Scientist: The target is a DUF4440 domain-containing protein from Microbacterium: MIDTITDVADRIRDAEIALLTSSVRQDARRLRELLHPDFTEIGRSGRMWTRADLLVDLVEEPTRATPDTDEWTFQPLGADAVLVTFRVIAGSRISRHSSIWDTTGDEPTLRFHQGTDLSDGTRP

The starting nanobody is: EVQLVESGGGLVQPGRSLTLSCAASGFTFRNKEMGWYRQAPGKQRELVAAIYGSDTNYADSVKGRFTISRDNAKNSIYLQMNSLRPEDTALYYCAALFSLGSGDYWGQGTQVTVSS

Co-folded model of the target and the binder:
Amino acid sequence: MIDTITDVADRIRDAEIALLTSSVRQDARRLRELLHPDFTEIGRSGRMWTRADLLVDLVEEPTRATPDTDEWTFQPLGADAVLVTFRVIAGSRISRHSSIWDTTGDEPTLRFHQGTDLSDGTRP
Amino acid sequence: EVQLVESGGGLVQPGRSLTLSCAASGFTFRNKEMGWYRQAPGKQRELVAAIYGSDTNYADSVKGRFTISRDNAKNSIYLQMNSLRPEDTALYYCAALFSLGSGDYWGQGTQVTVSS
Repeated sequence: MIDTITDVADRIRDAEIALLTSSVRQDARRLRELLHPDFTEIGRSGRMWTRADLLVDLVEEPTRATPDTDEWTFQPLGADAVLVTFRVIAGSRISRHSSIWDTTGDEPTLRFHQGTDLSDGTRP
Repeated sequence: EVQLVESGGGLVQPGRSLTLSCAASGFTFRNKEMGWYRQAPGKQRELVAAIYGSDTNYADSVKGRFTISRDNAKNSIYLQMNSLRPEDTALYYCAALFSLGSGDYWGQGTQVTVSS
């Protein structure tokens, strides 16, 4: 029983890290596999983004090193979703992220994401 | 390589105006959400304004006084700052705002000082 959530959590962590990796972010096919068709994000400025928006935005992004991550948490929300939180560390910049993953299919897909900066200016 | 270069800062008296400019290179500018942030000494960095296409967003403290604009032909954004106040004193940063944990591309900043 516990092994089932642990297995799903490991797959979700790997998928989140893939979404931070430039070769994946620049690959529209991989993005469509990882992002739920109804995916939305609240961006840093408060703007709402859709999967279609991200496919345009990320493909043109310059290549960069995959950032480090830590402080992962995974909370099942019933049978079909997992709430995920984690930190992203890119050099001196730190942000905290929350995501909701849809687990109804064979592979989890990202349904929602929002990040909040904790960077060198620290608290907003 | 991504470069964001701010200019237009300076020392001005309260009530005056300044225009900040940010020239961008190293990425496809046309559809990139761009923003201005500021950080005063001892304070947290805060969003001032953001622009995506024609959609603009402003911090409450600058609404009605500041205007962000973009020129895709020049790969540039601008911040028109009117009715400047001492509390607008800060280092102003240009930023390119990427989705899914991105937003890490920043300029070196341009200083704005509003003082009598």

Where do they meet?

Colleague: The binder's CDR1 lies against target Asp57, Glu60 and Pro62, CDR2 against Ser45, Arg47 and Trp49, and CDR3 reaches Arg25, Glu41, Leu54 and Arg64. All structures and binding effects here are computed predictions, not experimental findings. Numbering is sequential along each chain; edited residues are the binder's, and their contact partners are the target's.

Scientist: Asn31 has no steady contact, and Gly101 grazes His97 and His113. How would Asn31Asp/Gly101Leu change the interaction?

Colleague: It would weaken it, the predictions say. Leu101 gains a backbone hydrogen bond to His97 and Asp31 stays unengaged, so the contacts don't explain the loss.

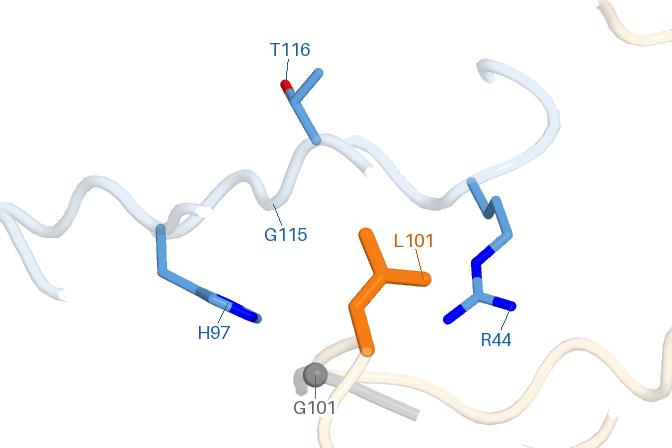
Gly101Leu near target Arg44 and His97, with the old residue gray, the new orange and the target's blue. Dashes in these pictures mark polar contacts in a single prediction; a bond that most other predictions lack is treated as absent in the text.

Scientist: Consider Ala50Arg, where CDR2 brushes Ser45. Does it raise, lower or preserve binding?

Colleague: It lowers predicted binding sharply. Arg50 hydrogen-bonds to Ser45's backbone, but binder Leu47 loses its contact there. The long, charged side chain probably crowds this spot.

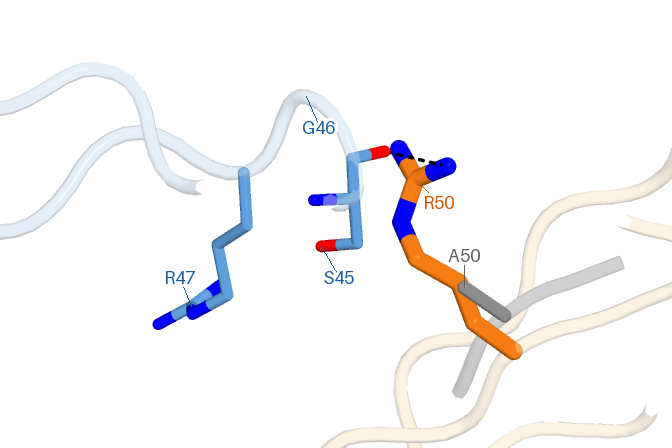
Ala50Arg near target Ser45, Gly46 and Arg47.

Scientist: Glu33 in CDR1 hydrogen-bonds to Ser45 and rests on Trp49; Ser102 in CDR3 skims Arg25 and Arg64. Any penalty from Glu33Pro/Ser102Thr?

Colleague: Yes, a predicted penalty. Thr102 meets Leu20 and Val88 and hydrogen-bonds to Arg64, but Pro33 loses the Ser45 bond. That loss may dominate, though neither edit is isolated.

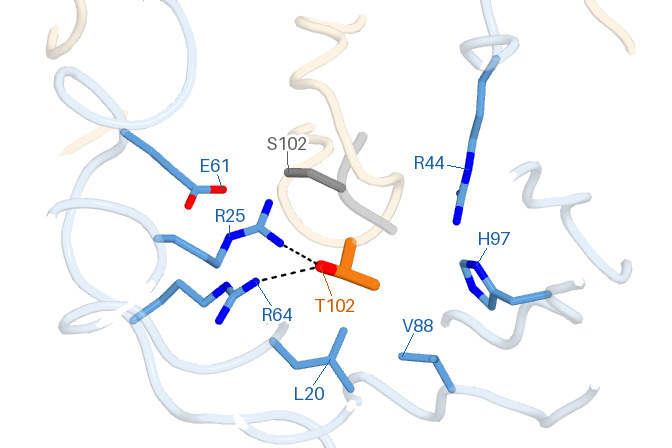
Ser102Thr near target Leu20, Arg64 and Val88.

Scientist: Gly103 only grazes Arg44. Any benefit from Gly103Ser?

Colleague: No predicted benefit, no harm. Serine merely brushes Arg64 and Ala90, apparently adding too little to matter.

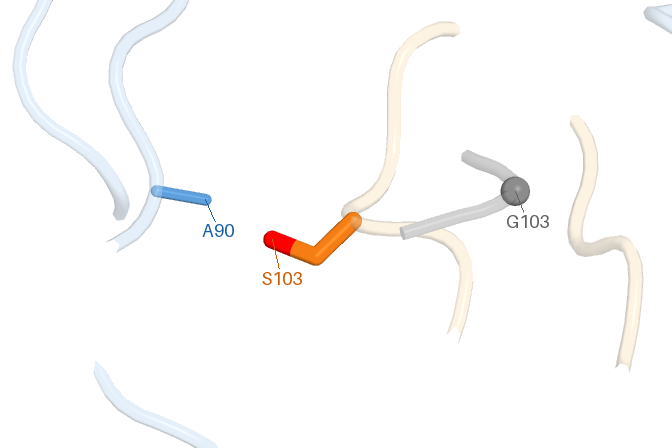
Gly103Ser near target Ala90, with the old binder overlaid on the new pose.

Scientist: Ser99 hydrogen-bonds to Glu41 and, through its backbone, Arg25, and touches Leu54. How would Glu33Leu/Ser99Met change binding?

Colleague: It is expected to weaken it greatly. Met99 lies against Trp49, Asp53, Leu54 and Asp57, but the edited side chains lose their bonds to Ser45 and Glu41, and binder Tyr52 leaves Arg47. Extra packing seemingly cannot compensate.

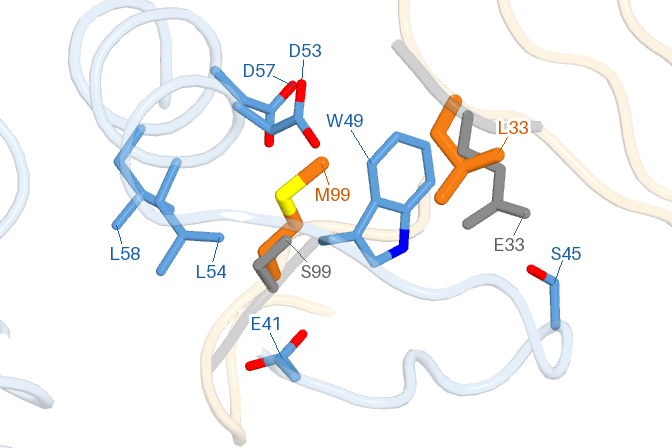
Glu33Leu/Ser99Met near target Glu41, Ser45, Trp49 and Leu54.

Scientist: Consider Ser102Leu, at that loosely engaged serine. Does binding rise, fall or hold?

Colleague: Predicted binding rises, and this design becomes the template for further edits. Leu102 nestles against Arg25, Arg64 and Pro67. Its backbone bonds to Arg44, and binder Gly103's to Arg64, so better loop seating may matter more than bulk.

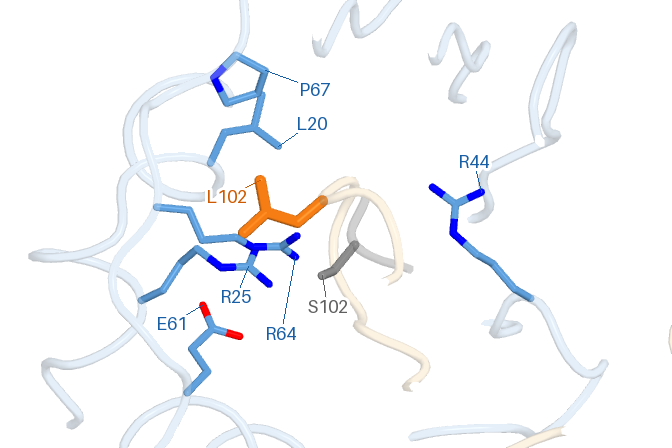
Ser102Leu near target Arg25, Arg44, Arg64 and Pro67.

Scientist: Any penalty from Ser99Tyr, replacing the serine bonded to Glu41?

Colleague: None predicted, and no bonus either. Tyr99 covers Trp49, Leu54 and Leu58 and hydrogen-bonds to Asp57, but binder Lys32 loses its Asp57 salt bridge. These may cancel; the template stays.

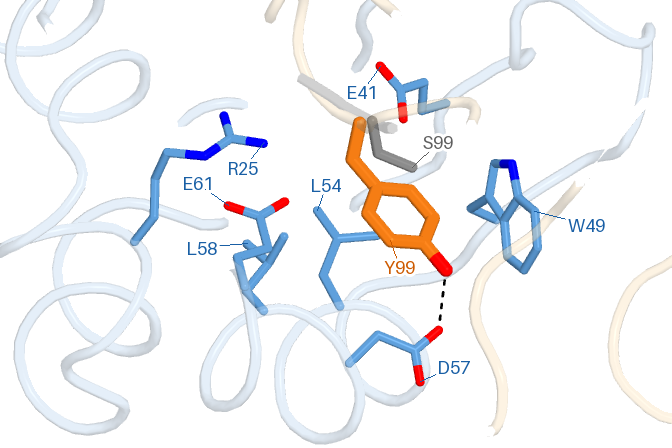
Ser99Tyr near target Trp49, Leu54, Asp57 and Leu58.

Scientist: In this template, Glu33 also forms a salt bridge with Arg47. Any benefit from Glu33Tyr?

Colleague: None. It's a large predicted liability. Tyrosine still hydrogen-bonds to Ser45 and touches Arg47 and Trp49, which suggests the missing negative charge matters. Binder Asp55 also loses its bridge to Arg47.

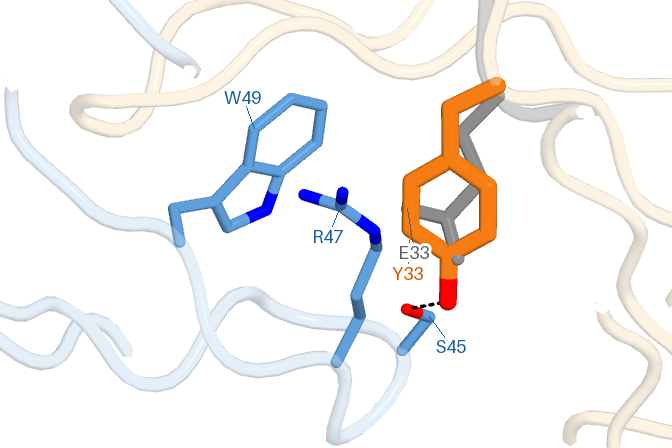
Glu33Tyr near target Ser45, Arg47 and Trp49.

Scientist: Leu100 contacts Phe39, Leu54 and His113, with backbone bonds to Arg25 and Glu41, while Gly101 touches little. How would Leu100Gly/Gly101Lys change things?

Colleague: It would greatly weaken modelled binding. Lys101 pairs with Glu16 and reaches Leu19, Leu20 and His113, but Gly100 keeps only the Glu41 bond. Losing a hydrophobic anchor is plausible, though lysine could share the blame.

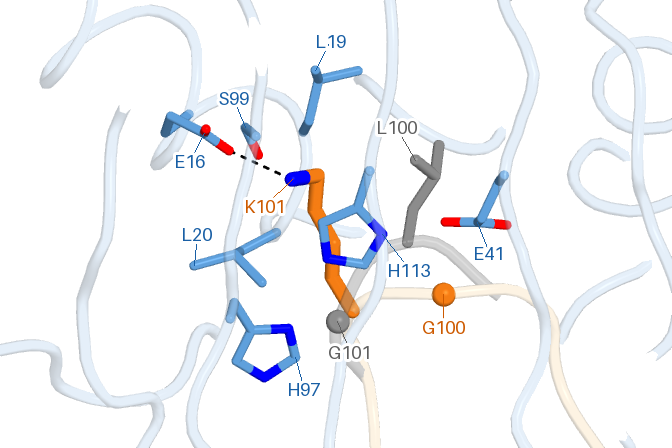
Leu100Gly/Gly101Lys near target Glu16, Leu19, Glu41 and His113.

Scientist: Consider Phe98Ser, removing a CDR3 ring that rests on Glu61 and Pro62. Does it raise, lower or preserve binding?

Colleague: It raises predicted binding and joins the template. Ser98 hydrogen-bonds to Arg64, and binder Asn31 reaches Val56. A small polar residue may suit these charged surroundings, even though binder Glu33's salt bridge and some Ser99 contacts lapse.

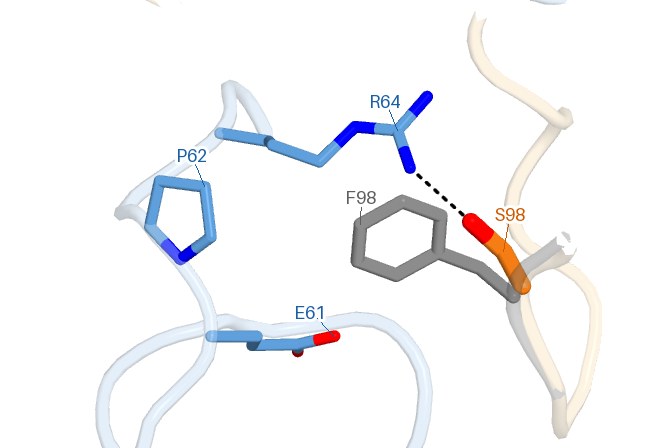
Phe98Ser near target Glu61, Pro62 and Arg64.

Scientist: Ser99 now keeps only its backbone bond to Arg25; Asp104 pairs with Arg44 but lies near Asp117. Any penalty from Ser99Leu/Asp104Asn?

Colleague: None; it's a predicted bonus, and both enter the template. Leu99 fits against Glu41, Trp49, Leu54, Asp57 and Leu58, Asn104 makes a backbone bond to Arg93, and binder Glu33 regains its bridge. Hydrophobic burial, relief of charge repulsion or both could be responsible.

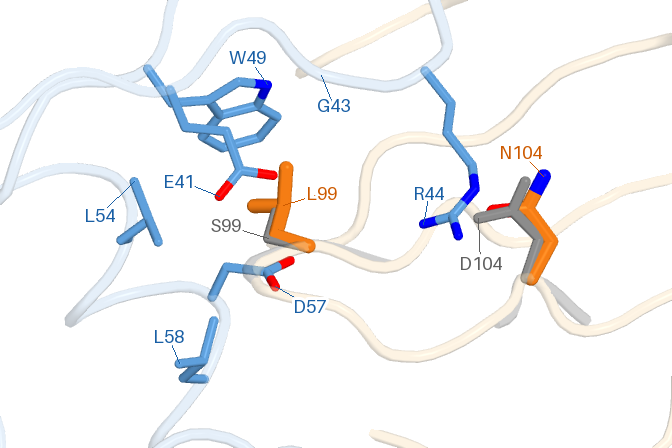
Ser99Leu/Asp104Asn near target Arg44, Trp49, Leu54 and Leu58.

Scientist: Arg30 in CDR1 forms a salt bridge with Glu60. Any benefit from Arg30His?

Colleague: Neither benefit nor harm is predicted, so the template stands. His30 finds no steady partner, suggesting that bridge contributes little.

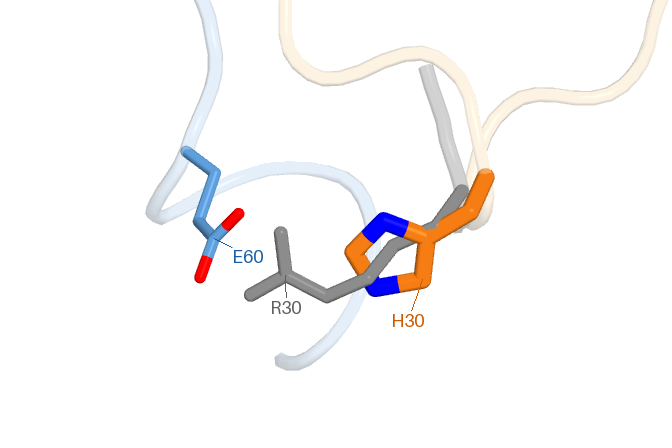
Arg30His near target Glu60.

Scientist: Ser98 bonds to Arg64 and, by its backbone, Arg44. How would Ser98Trp change the interaction?

Colleague: It is predicted to weaken it. Trp98 trades those bonds for one to Glu61 and leans on Glu61 and Pro62, as phenylalanine did. Large rings seem less suitable here.

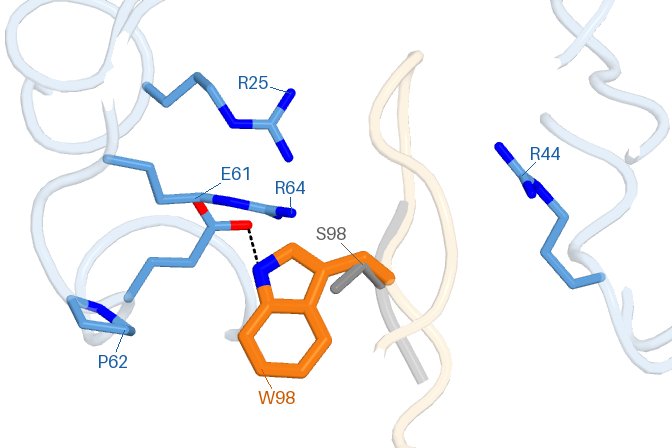
Ser98Trp near target Arg44, Glu61, Pro62 and Arg64.

Scientist: Consider Gly101Tyr, where glycine skims Leu20, His97 and His113. Does it raise, lower or preserve binding?

Colleague: It preserves computed binding and isn't kept. Tyr101 hydrogen-bonds to Glu16 and lodges against Leu19, Leu20, Phe86 and both histidines. There is apparently room, but the contacts don't explain why filling it gains nothing.

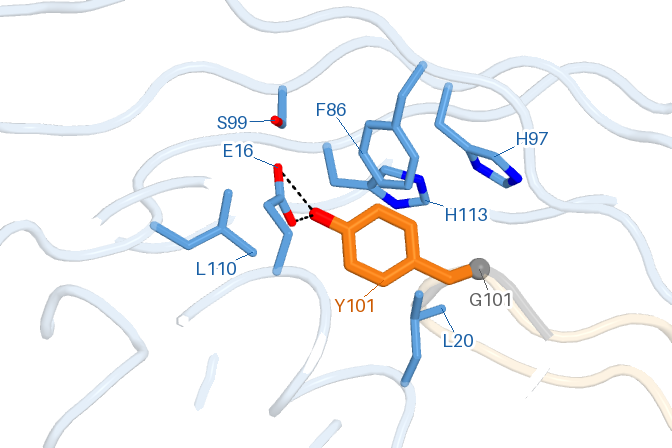
Gly101Tyr near target Glu16, Leu20, Phe86 and His97.

Scientist: Glu33 holds Ser45, Arg47 and Trp49, and Gly103's backbone bonds to Arg64. Any penalty from Glu33Phe/Gly103Val?

Colleague: Yes, a heavy predicted penalty. The binder can't be placed reliably, so its contacts are unknown. Losing glutamate would fit the earlier designs, but valine might also strain the loop.

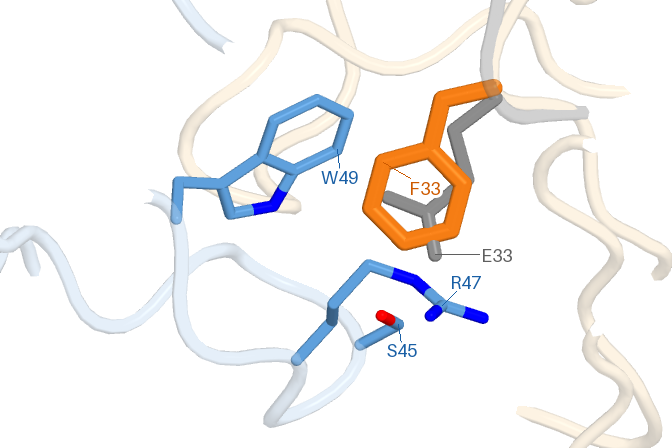
Glu33Phe overlaid on the template's pose, near target Ser45, Arg47 and Trp49.

Scientist: Asp55 in CDR2 pairs with Arg47, and Asn104 has its backbone bond to Arg93. Any benefit from Asp55Gln/Asn104Tyr?

Colleague: None; it's an expected liability. Tyr104 touches Arg44 and hydrogen-bonds to Asp117. Gln55 hydrogen-bonds to Arg47, but that arginine loses its salt bridges with binder positions 33 and 55. This may be the cost, though either edit could contribute.

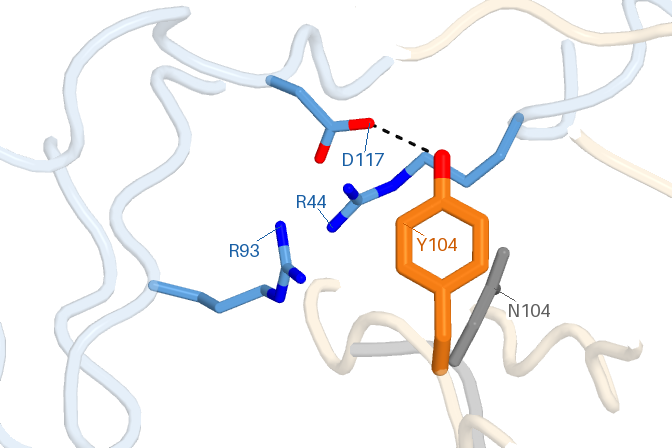
Asn104Tyr near target Arg44, Arg93 and Asp117.

Scientist: Leu102 sits against Leu20, Arg25, Arg64 and Pro67. How would Leu102Gly change binding?

Colleague: It likely wouldn't, by the prediction, and leucine stays. Gly102 retains the backbone bond to Arg44, while binder Leu100 picks up Leu19 and Leu58. In this template, the backbone may matter more than the side chain.

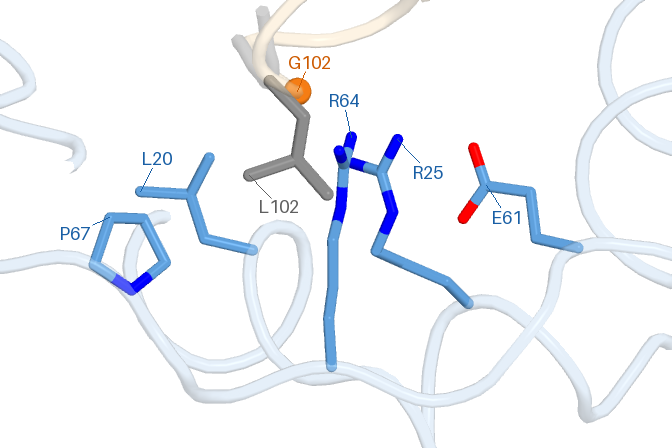
Leu102Gly near target Leu20, Arg25, Arg64 and Pro67.

Scientist: Which design ranks highest overall?

Colleague: The one carrying Phe98Ser/Ser99Leu/Ser102Leu/Asp104Asn, with a confidently modelled interface and far better predicted binding than the start: EVQLVESGGGLVQPGRSLTLSCAASGFTFRNKEMGWYRQAPGKQRELVAAIYGSDTNYADSVKGRFTISRDNAKNSIYLQMNSLRPEDTALYYCAALSLLGLGNYWGQGTQVTVSS

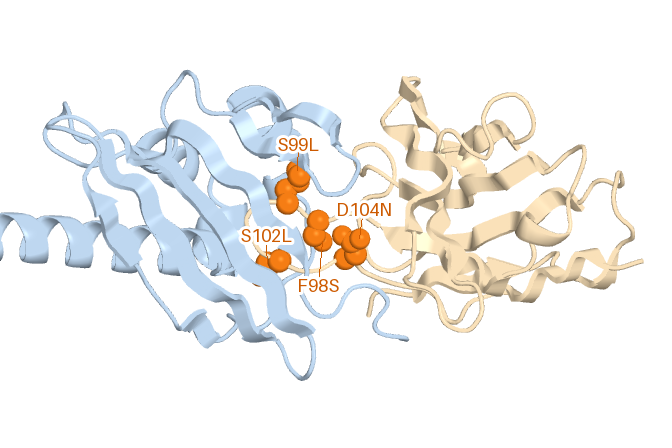
The final complex, with the target pale blue, the binder pale orange and side chains differing from the start as orange spheres.

Scientist: So what does this target want from a binder?

Colleague: The predictions favor acidic residues facing target Arg47: binder Glu33 above all, and probably Asp55. In CDR3 they favor small, polar Ser98 and, judging from paired edits, leucines at 99 and 100 against the patch around target Leu54, with neutral Asn104. Leucine beats serine at binder position 102, though glycine serves equally in the final setting, and both bond to target Arg44 through the backbone.

They argue against replacing Glu33, arginine at binder position 50, large rings at 98 and, probably, stripping Leu100. More contact alone isn't enough: tyrosine at 99 or 101 touches more of the target without improving predicted binding.